# Nanobody Mutations at the Surface of a HicA-Family Toxin

The target is an addiction module toxin of the HicA family from Caldithrix sp. RBG_13_44_9, possibly a single domain of the full protein. HicA toxins belong to bacterial toxin–antitoxin systems.

Target sequence: MSGRATIDLKVVRKKLRKLGFEEFKGAKHEKWKHPDGRIVMLSRGNQDVGPTLLKSICSQAIIDVHTFLKT

The binder is a nanobody, numbered sequentially along the chain shown.

Starting nanobody: QVQLAETGGGLVQPGGARTLSCAASESIASLYTMGWYRQAPGKPRELVAEIDKDGSANYGDSLKGRFTISRDNAANTVNLQMNNLAPEDTALYYCNAILQRRGIYREYWGQGTQVTVSS

Backbone model:
Amino acid sequence: MSGRATIDLKVVRKKLRKLGFEEFKGAKHEKWKHPDGRIVMLSRGNQDVGPTLLKSICSQAIIDVHTFLKT
Amino acid sequence: QVQLAETGGGLVQPGGARTLSCAASESIASLYTMGWYRQAPGKPRELVAEIDKDGSANYGDSLKGRFTISRDNAANTVNLQMNNLAPEDTALYYCNAILQRRGIYREYWGQGTQVTVSS
């Protein structure tokens, strides 16, 4: 985790919007849906995104971590 | 692939009640969420109710506590009890499910069932 221990959740939301995802309300999660059918689920309590969660978000978004971070 | 089949739609008098059921081709215990949406002509599709794996429910803001979502694990259905129906509840009602598999979420929709509340 050299120099990228966590990422602010606000930054993650901004990148998801740039990638074409749109936010929808959910019971326990923010649902981020793309027109092509991809969905990213974010828990409301996640203020900082560590490496494990970042990998999960990228897996859900079907994008490699490097590309996601450059967005 | 998850297939969803809605039943229970039809014509209803104002003040009446109706239960919609949604059967899934997969066990509902394995689905991340199931729920109901509706769309009236000329209006956007809106959330009616959803229920997650642990039984937590969420309802659309405009329903005034008249609707209840529940799981029936024995029947493998998710049901929507609608009470005190009014003409503004006239809409095409869609079943929705989200499957989570290997870290990927996919959303599935039924074909819809029409509920018409006569004036």

All structures and binding outcomes here were computed by a structure prediction model; none was measured in an assay.

The site is rich in positive charge. A target loop supplies Lys25, Gly26, Ala27 and Lys28; neighbouring strands add His29, Lys31, Lys33, Ile39, Val40 and Met41; helices contribute Ser56, Ser59 and Gln60. In the starting model, binder acids Glu50, Asp52 and Asp54 (CDR2) and Glu107 (CDR3) paired with target lysines, while binder Tyr32 (CDR1), Ile98 and Tyr105 (both CDR3) covered the nonpolar patch around Met41. Each candidate below changed the baseline, meaning the best design so far.

## 1. E107D

Candidate 1 carried E107D in CDR3, and was predicted to bind the target less tightly than the baseline, which stayed in place. Glu107 had formed a salt bridge with target Lys33 and lain against it. With Asp107 the model settled on no reliable placement. Asp keeps the charge but is shorter, which may have left Lys33 harder to reach.

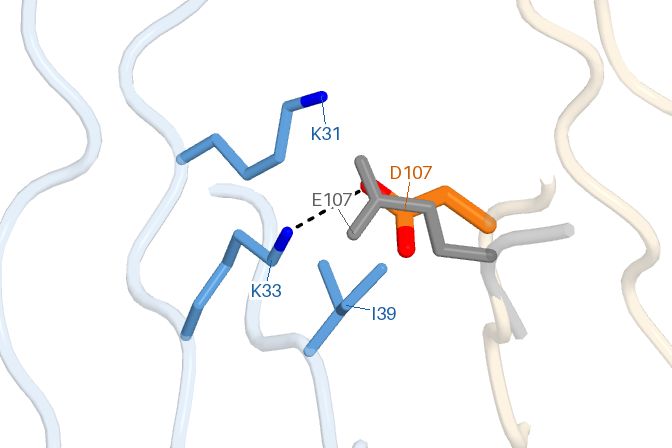
Binder E107D (old side chain gray, new one orange) near target residues Lys31, Lys33 and Ile39 (blue). Throughout, dashed lines are the polar contacts of just the one model drawn; the text counts only contacts that most of the models share.

## 2. G103S/Y105M

The predicted affinity of the G103S/Y105M candidate was close to that of the baseline, which was kept. Both mutations sit in CDR3. Ser103 gained contact with target Ser59, and Met105 covered the same Ile39, Met41 and Gln60 as Tyr105 had. The binder also shifted, losing Tyr32's hydrogen bond to target His29 while Tyr37 gained one to Lys31. These exchanges may have roughly cancelled.

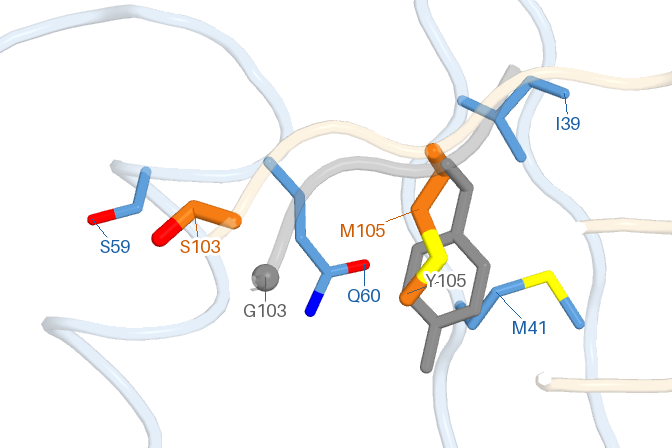
Binder G103S and Y105M near target residues Ile39, Met41, Ser59 and Gln60.

## 3. Y32F

For Y32F, in CDR1, the model output indicated improved binding to the target, and the mutation was carried forward. Tyr32 had packed on target Met41 and hydrogen-bonded to His29. Phe32 gave up that bond but packed against both residues. A plausible reason is that a purely nonpolar ring suits this patch better than one carrying a hydroxyl.

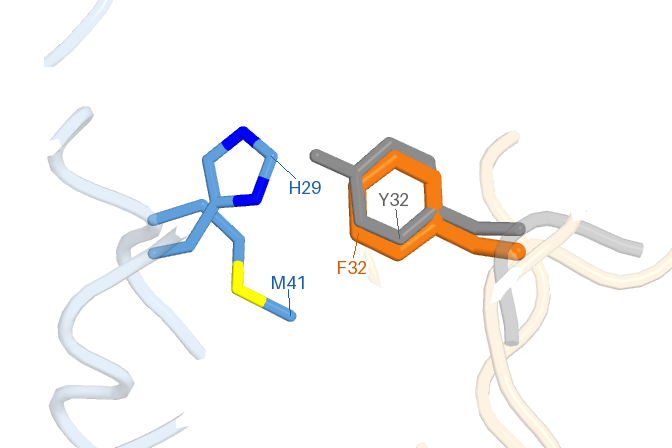
Binder Y32F near target residues His29 and Met41.

## 4. F32L/D52L

The binder bearing F32L in CDR1 and D52L in CDR2 was predicted to engage the target far less tightly than the baseline, which was retained. Phe32 had packed on target His29 and Met41, while Asp52 made only slight contact with Lys28. Neither leucine was placed reliably. The pair removed an aromatic ring and a negative charge beside a basic loop; either loss could have contributed.

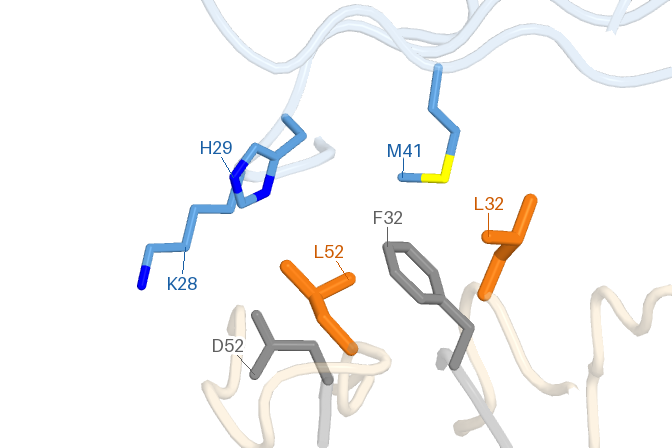
Binder F32L and D52L near target residues Lys28, His29 and Met41.

## 5. F32R/I98Y

Judged against the baseline, F32R (CDR1) with I98Y (CDR3) conferred diminished predicted binding, so the baseline stood. Arg32 still lay against target His29 and Met41, and Tyr98 reached more of the target than Ile98 had, adding Lys31, Lys33 and Ile39, with a hydrogen bond to Lys33. The contact list therefore does not explain the loss. One possibility is that Arg32 brought positive charge to an already basic surface.

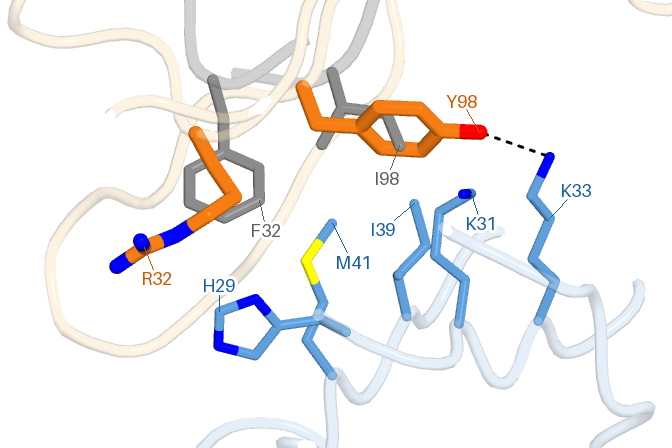
Binder F32R and I98Y near target residues His29, Lys31, Lys33, Ile39 and Met41.

## 6. F32I/E50T

The candidate with F32I (CDR1) and E50T (CDR2) was predicted to bind the target much less tightly than the baseline, which was kept. Phe32 had packed on target His29 and Met41, and Glu50 had held a salt bridge with Lys31. Neither replacement was modelled with confidence. Thr50 cannot supply the lost charge, though the pair alone cannot divide the blame.

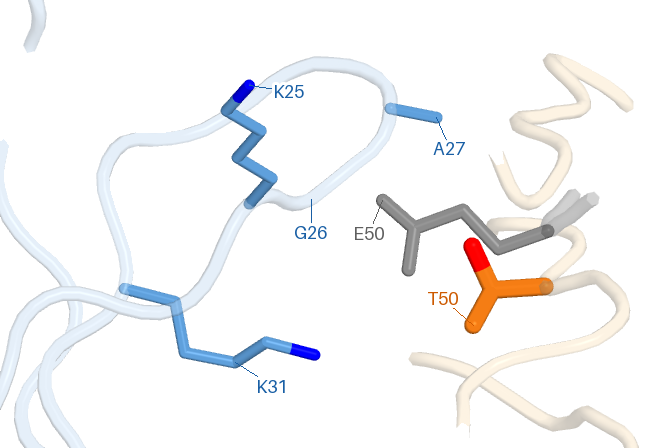
Binder E50T near target residues Lys25, Gly26, Ala27 and Lys31.

## 7. D54H/E107D

The D54H/E107D candidate's affinity was estimated to be lower than that of the baseline, which remained. In CDR2, His54 lost Asp54's salt bridge with target Lys28. In CDR3, Asp107 bridged both Lys31 and Lys33 and touched Ile39, but the whole pose had moved and binder Asn58 no longer met Gly26. Losing an acid opposite Lys28 may have counted, yet E107D had already scored poorly by itself.

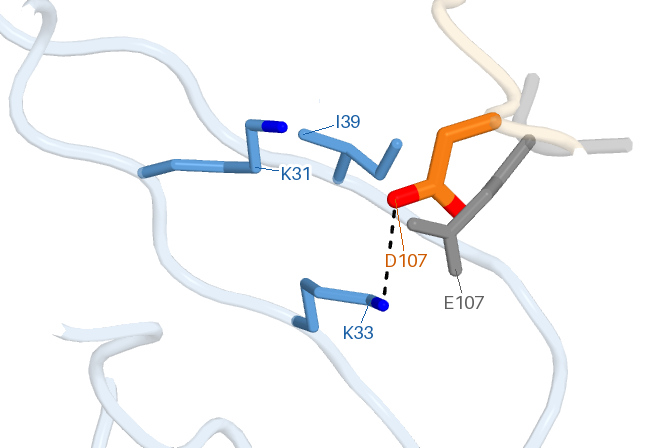
Binder E107D, from the D54H/E107D candidate, near target residues Lys31, Lys33 and Ile39.

## 8. F32I

For F32I alone, the model output indicated impaired binding to the target, and the baseline was unchanged. Ile32 lost the packing on target His29 and kept only a faint touch on Met41. The smaller, non-aromatic side chain probably covered too little of the patch. Since F32I with E50T fared far worse, E50T likely added harm of its own.

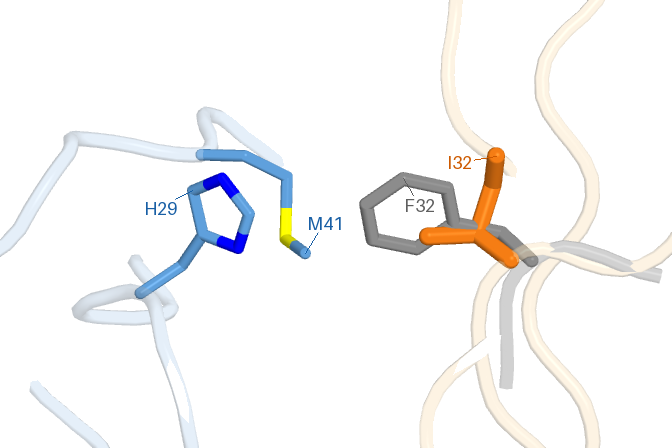
Binder F32I near target residues His29 and Met41.

## 9. N58I/Y105M

The binder bearing N58I (CDR2) and Y105M (CDR3) was predicted to engage the target about as tightly as the baseline, which was kept. Ile58 stayed on target Ala27 but left Gly26; Met105 again covered Ile39, Met41 and Gln60. Elsewhere, binder Asp52 gained a salt bridge with Lys28 as Glu50 lost its own with Lys31. One charge pair may have offset the other.

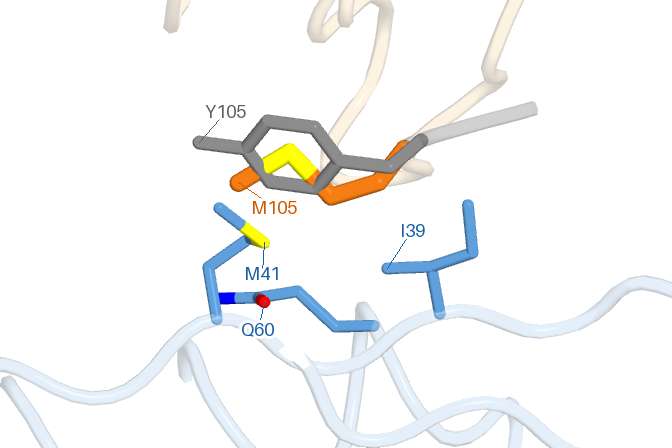
Binder Y105M, from the N58I/Y105M candidate, near target residues Ile39, Met41 and Gln60.

## 10. D52E/N58V

Judged against the baseline, D52E with N58V, both in CDR2, conferred far better predicted binding, and the pair was carried forward. Asp52 had barely met target Lys28. Glu52 packed on Ala27, Lys28 and His29, hydrogen-bonding to His29 and to the backbone of Lys28 and His29. Val58 touched Lys25 as well as Gly26 and Ala27. The longer acid probably reached the loop better, but the pair's gain cannot be divided.

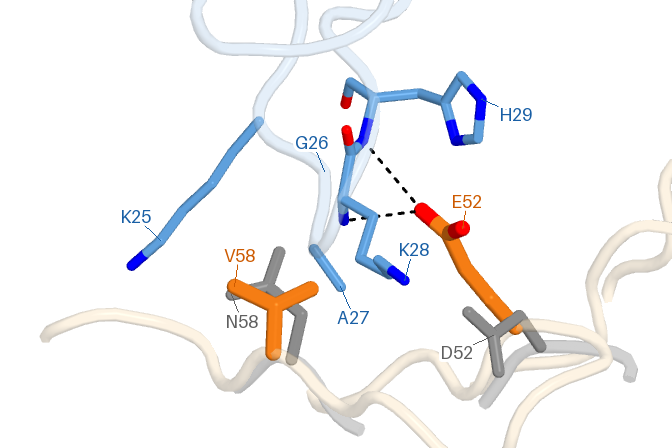
Binder D52E and N58V near target residues Lys25, Gly26, Ala27, Lys28 and His29.

## 11. D54N/Y105F

The candidate with D54N (CDR2) and Y105F (CDR3) was predicted to bind the target about as tightly as the baseline, which stayed. Asn54 gave up the salt bridge with target Lys28 and hardly touched it. Phe105 covered Ile39, Met41 and Gln60 just as Tyr105 had, suggesting that the tyrosine's hydroxyl mattered little. Why losing the charge pair cost so little is not clear from the contacts.

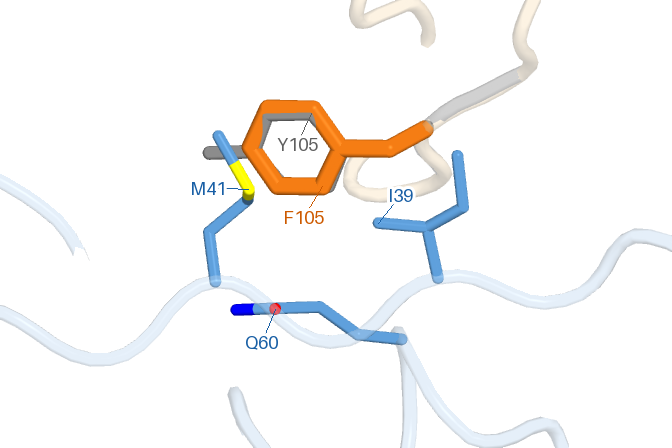
Binder Y105F near target residues Ile39, Met41 and Gln60.

## 12. Q100F/Y105N

The affinity of the Q100F/Y105N candidate was estimated to be higher than that of the baseline, and both CDR3 mutations were carried forward. Gln100 had no steady contact; Phe100 packed on target Gln60. Asn105 gave up Met41 but hydrogen-bonded to Gln60 and to the backbone of Ile39. Binder Gly103 also gained backbone hydrogen bonds to Ser59 and Gln60. Added polar pairing may explain the gain, though neither mutation was tested alone.

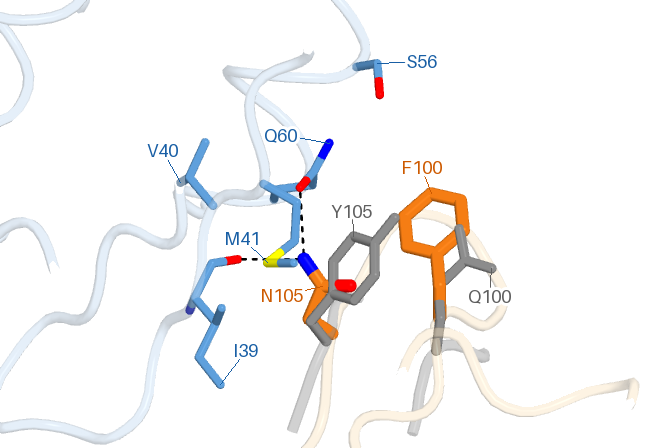
Binder Q100F and Y105N near target residues Ile39, Val40, Met41, Ser56 and Gln60.

## 13. E50Y

For E50Y, in CDR2, the model output indicated severely impaired binding to the target, and the baseline was retained. Glu50 had held a salt bridge with target Lys31; Tyr50 was given no dependable position. Tyrosine is bulkier and uncharged, so it probably could not replace that pairing.

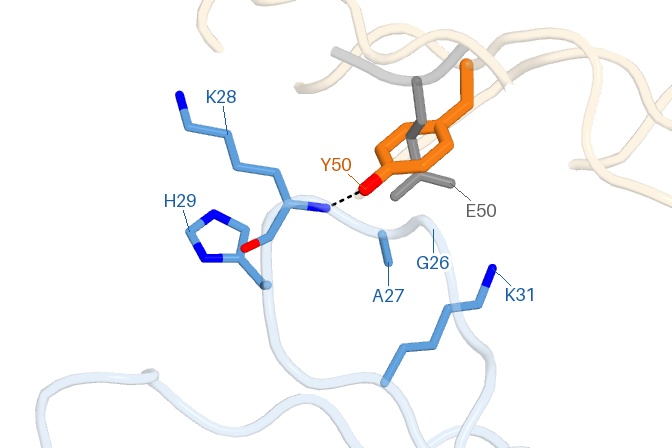
Binder E50Y near target residues Gly26, Ala27, Lys28, His29 and Lys31.

## 14. E50W

The binder bearing E50W was predicted to engage the target far less tightly than the baseline, which stayed. The same salt bridge between binder Glu50 and target Lys31 was at stake, and Trp50 too lacked a trustworthy placement. Another large, uncharged ring appears to be a poor substitute for an acid here.

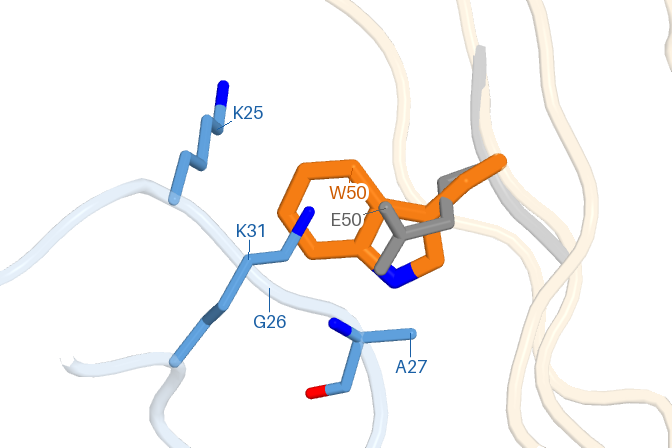
Binder E50W, laid onto the earlier design's pose, near target residues Lys25, Gly26, Ala27 and Lys31.

## 15. F32T/I104T

Judged against the baseline, F32T (CDR1) with I104T (CDR3) conferred much weaker predicted binding, so the baseline stood. Thr32 lost steady contact with the target, where Phe32 had packed on His29 and Met41. Thr104 gained contact with Ile62, and binder Glu52 lost its packing on His29. Small, polar Thr32 probably left the nonpolar patch uncovered, though I104T may have contributed.

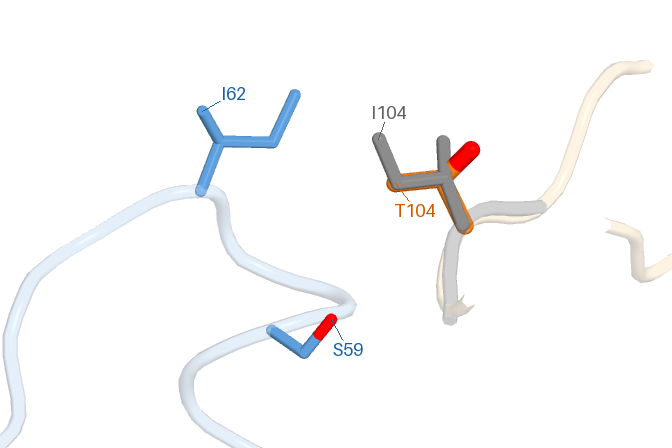
Binder I104T near target residues Ser59 and Ile62.

## 16. F32W/I98T

The candidate with F32W (CDR1) and I98T (CDR3) was predicted to bind the target far less tightly than the baseline, which was kept. Trp32 still packed on target His29 and Met41. Thr98, however, lost Ile98's packing on Ile39 and most of its contact with Lys31, and binder Tyr37 lost its hydrogen bond to Lys31. The smaller, more polar Thr98 may be the weak point, but Trp32 cannot be cleared.

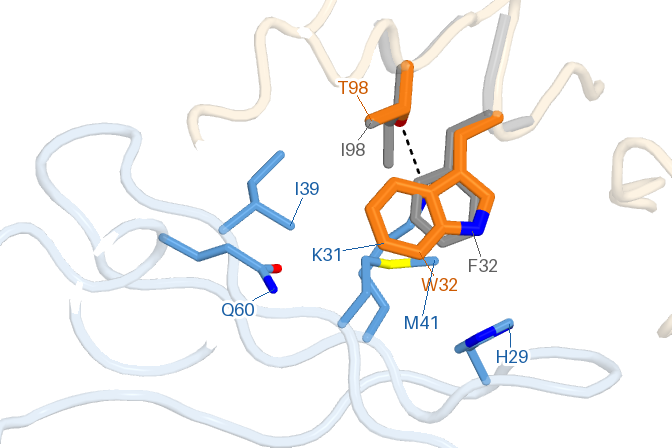
Binder F32W and I98T near target residues His29, Lys31, Ile39, Met41 and Gln60.

## 17. F32G/E50L

The F32G/E50L candidate's affinity was estimated to be far lower than that of the baseline, which remained. Gly32 in CDR1 has no side chain to cover target His29 and Met41, and Leu50 in CDR2 has no charge to pair with Lys31. Neither was modelled with confidence. Both losses plausibly hurt.

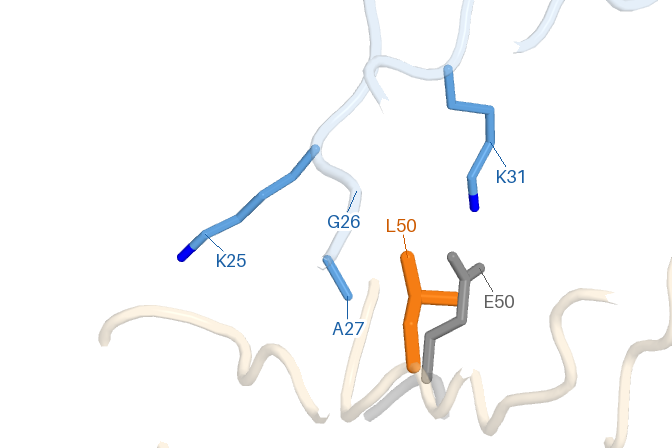
Binder E50L, laid onto the earlier design's pose, near target residues Lys25, Gly26, Ala27 and Lys31.

## 18. G103Y/E107V

For G103Y with E107V, both in CDR3, the model output indicated severely impaired binding to the target, and the baseline was unchanged. Gly103 had made backbone hydrogen bonds to target Ser59 and Gln60; Glu107 had bridged Lys33 and packed on Ile39. Neither replacement was placed reliably. Tyrosine's bulk and valine's lack of charge are both possible causes.

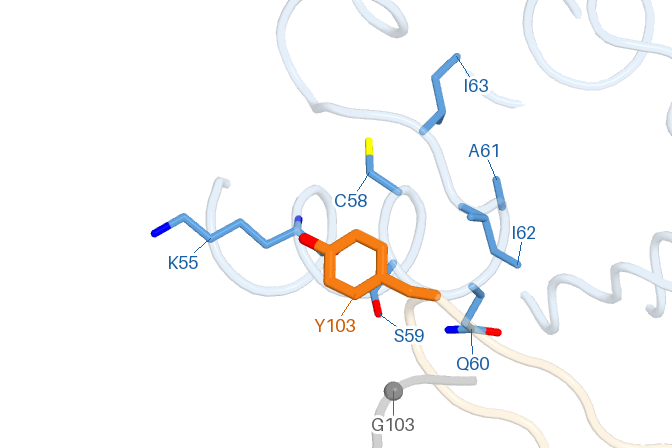
Binder G103Y, laid onto the earlier design's pose, near target residues Lys55, Cys58, Ser59, Gln60, Ala61, Ile62 and Ile63.

## 19. T33L/E52N

The binder bearing T33L (CDR1) and E52N (CDR2) was predicted to engage the target far less tightly than the baseline, which was retained. Leu33 made only slight contact with target Lys31 and Met41. Asn52 merely grazed Ala27, Lys28 and His29, losing all of Glu52's hydrogen bonds there. A shorter, uncharged side chain probably could not do that acid's work.

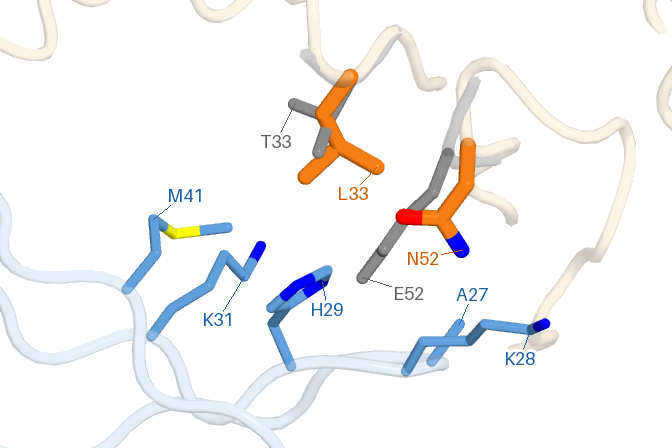
Binder T33L and E52N near target residues Ala27, Lys28, His29, Lys31 and Met41.

## The best design

The overall best was candidate 12, which combined Y32F, D52E, N58V, Q100F and Y105N. It was predicted to bind far better than the starting nanobody, with a confidently modelled interface.

Best nanobody: QVQLAETGGGLVQPGGARTLSCAASESIASLFTMGWYRQAPGKPRELVAEIEKDGSAVYGDSLKGRFTISRDNAANTVNLQMNNLAPEDTALYYCNAILFRRGINREYWGQGTQVTVSS

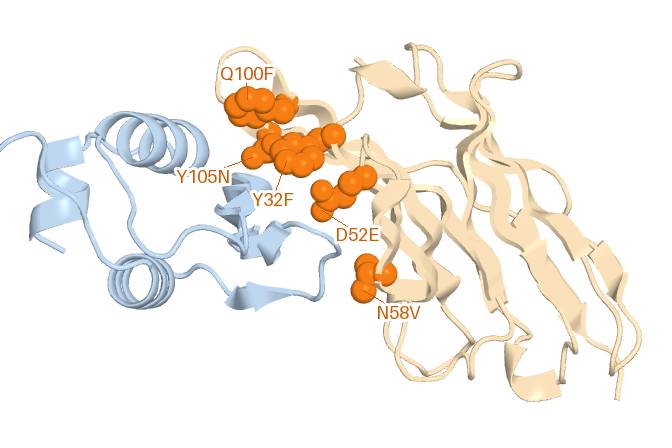
The whole final complex, with the target pale blue, the binder pale orange, and side chains that differ from the start as orange spheres.

## What this target wants from a binder

The predictions favor acids facing the target's lysines. Position 50 gives the clearest case: glutamate pairs with Lys31, and tyrosine or tryptophan alone was heavily penalized. Position 107 also favors glutamate, near Lys33; even aspartate scored worse alone. At 52, glutamate is favored for its contacts with Ala27, Lys28 and His29, although it arrived with Val58 and its loss was tested only alongside T33L. Asp54 pairs with Lys28 but seems less critical, since D54N came within a pair that broke even.

Position 32 favors phenylalanine against His29 and Met41. Tyrosine was weaker, isoleucine alone was worse, and the other replacements failed in pairs. Ile98 is worth keeping beside Lys31 and Ile39, though it was changed only together with position 32.

Valine at 58 suits the Lys25–Ala27 stretch, and Phe100 with Asn105 suits Gln60 and Ile39, but these gains came in pairs. Position 105 tolerated methionine and phenylalanine. Gly103 is best left small, with the caution that tyrosine there was tested only with E107V.

What to avoid, then, is uncharged replacement of Glu50, shortening of Glu107, and loss of the aromatic ring at 32.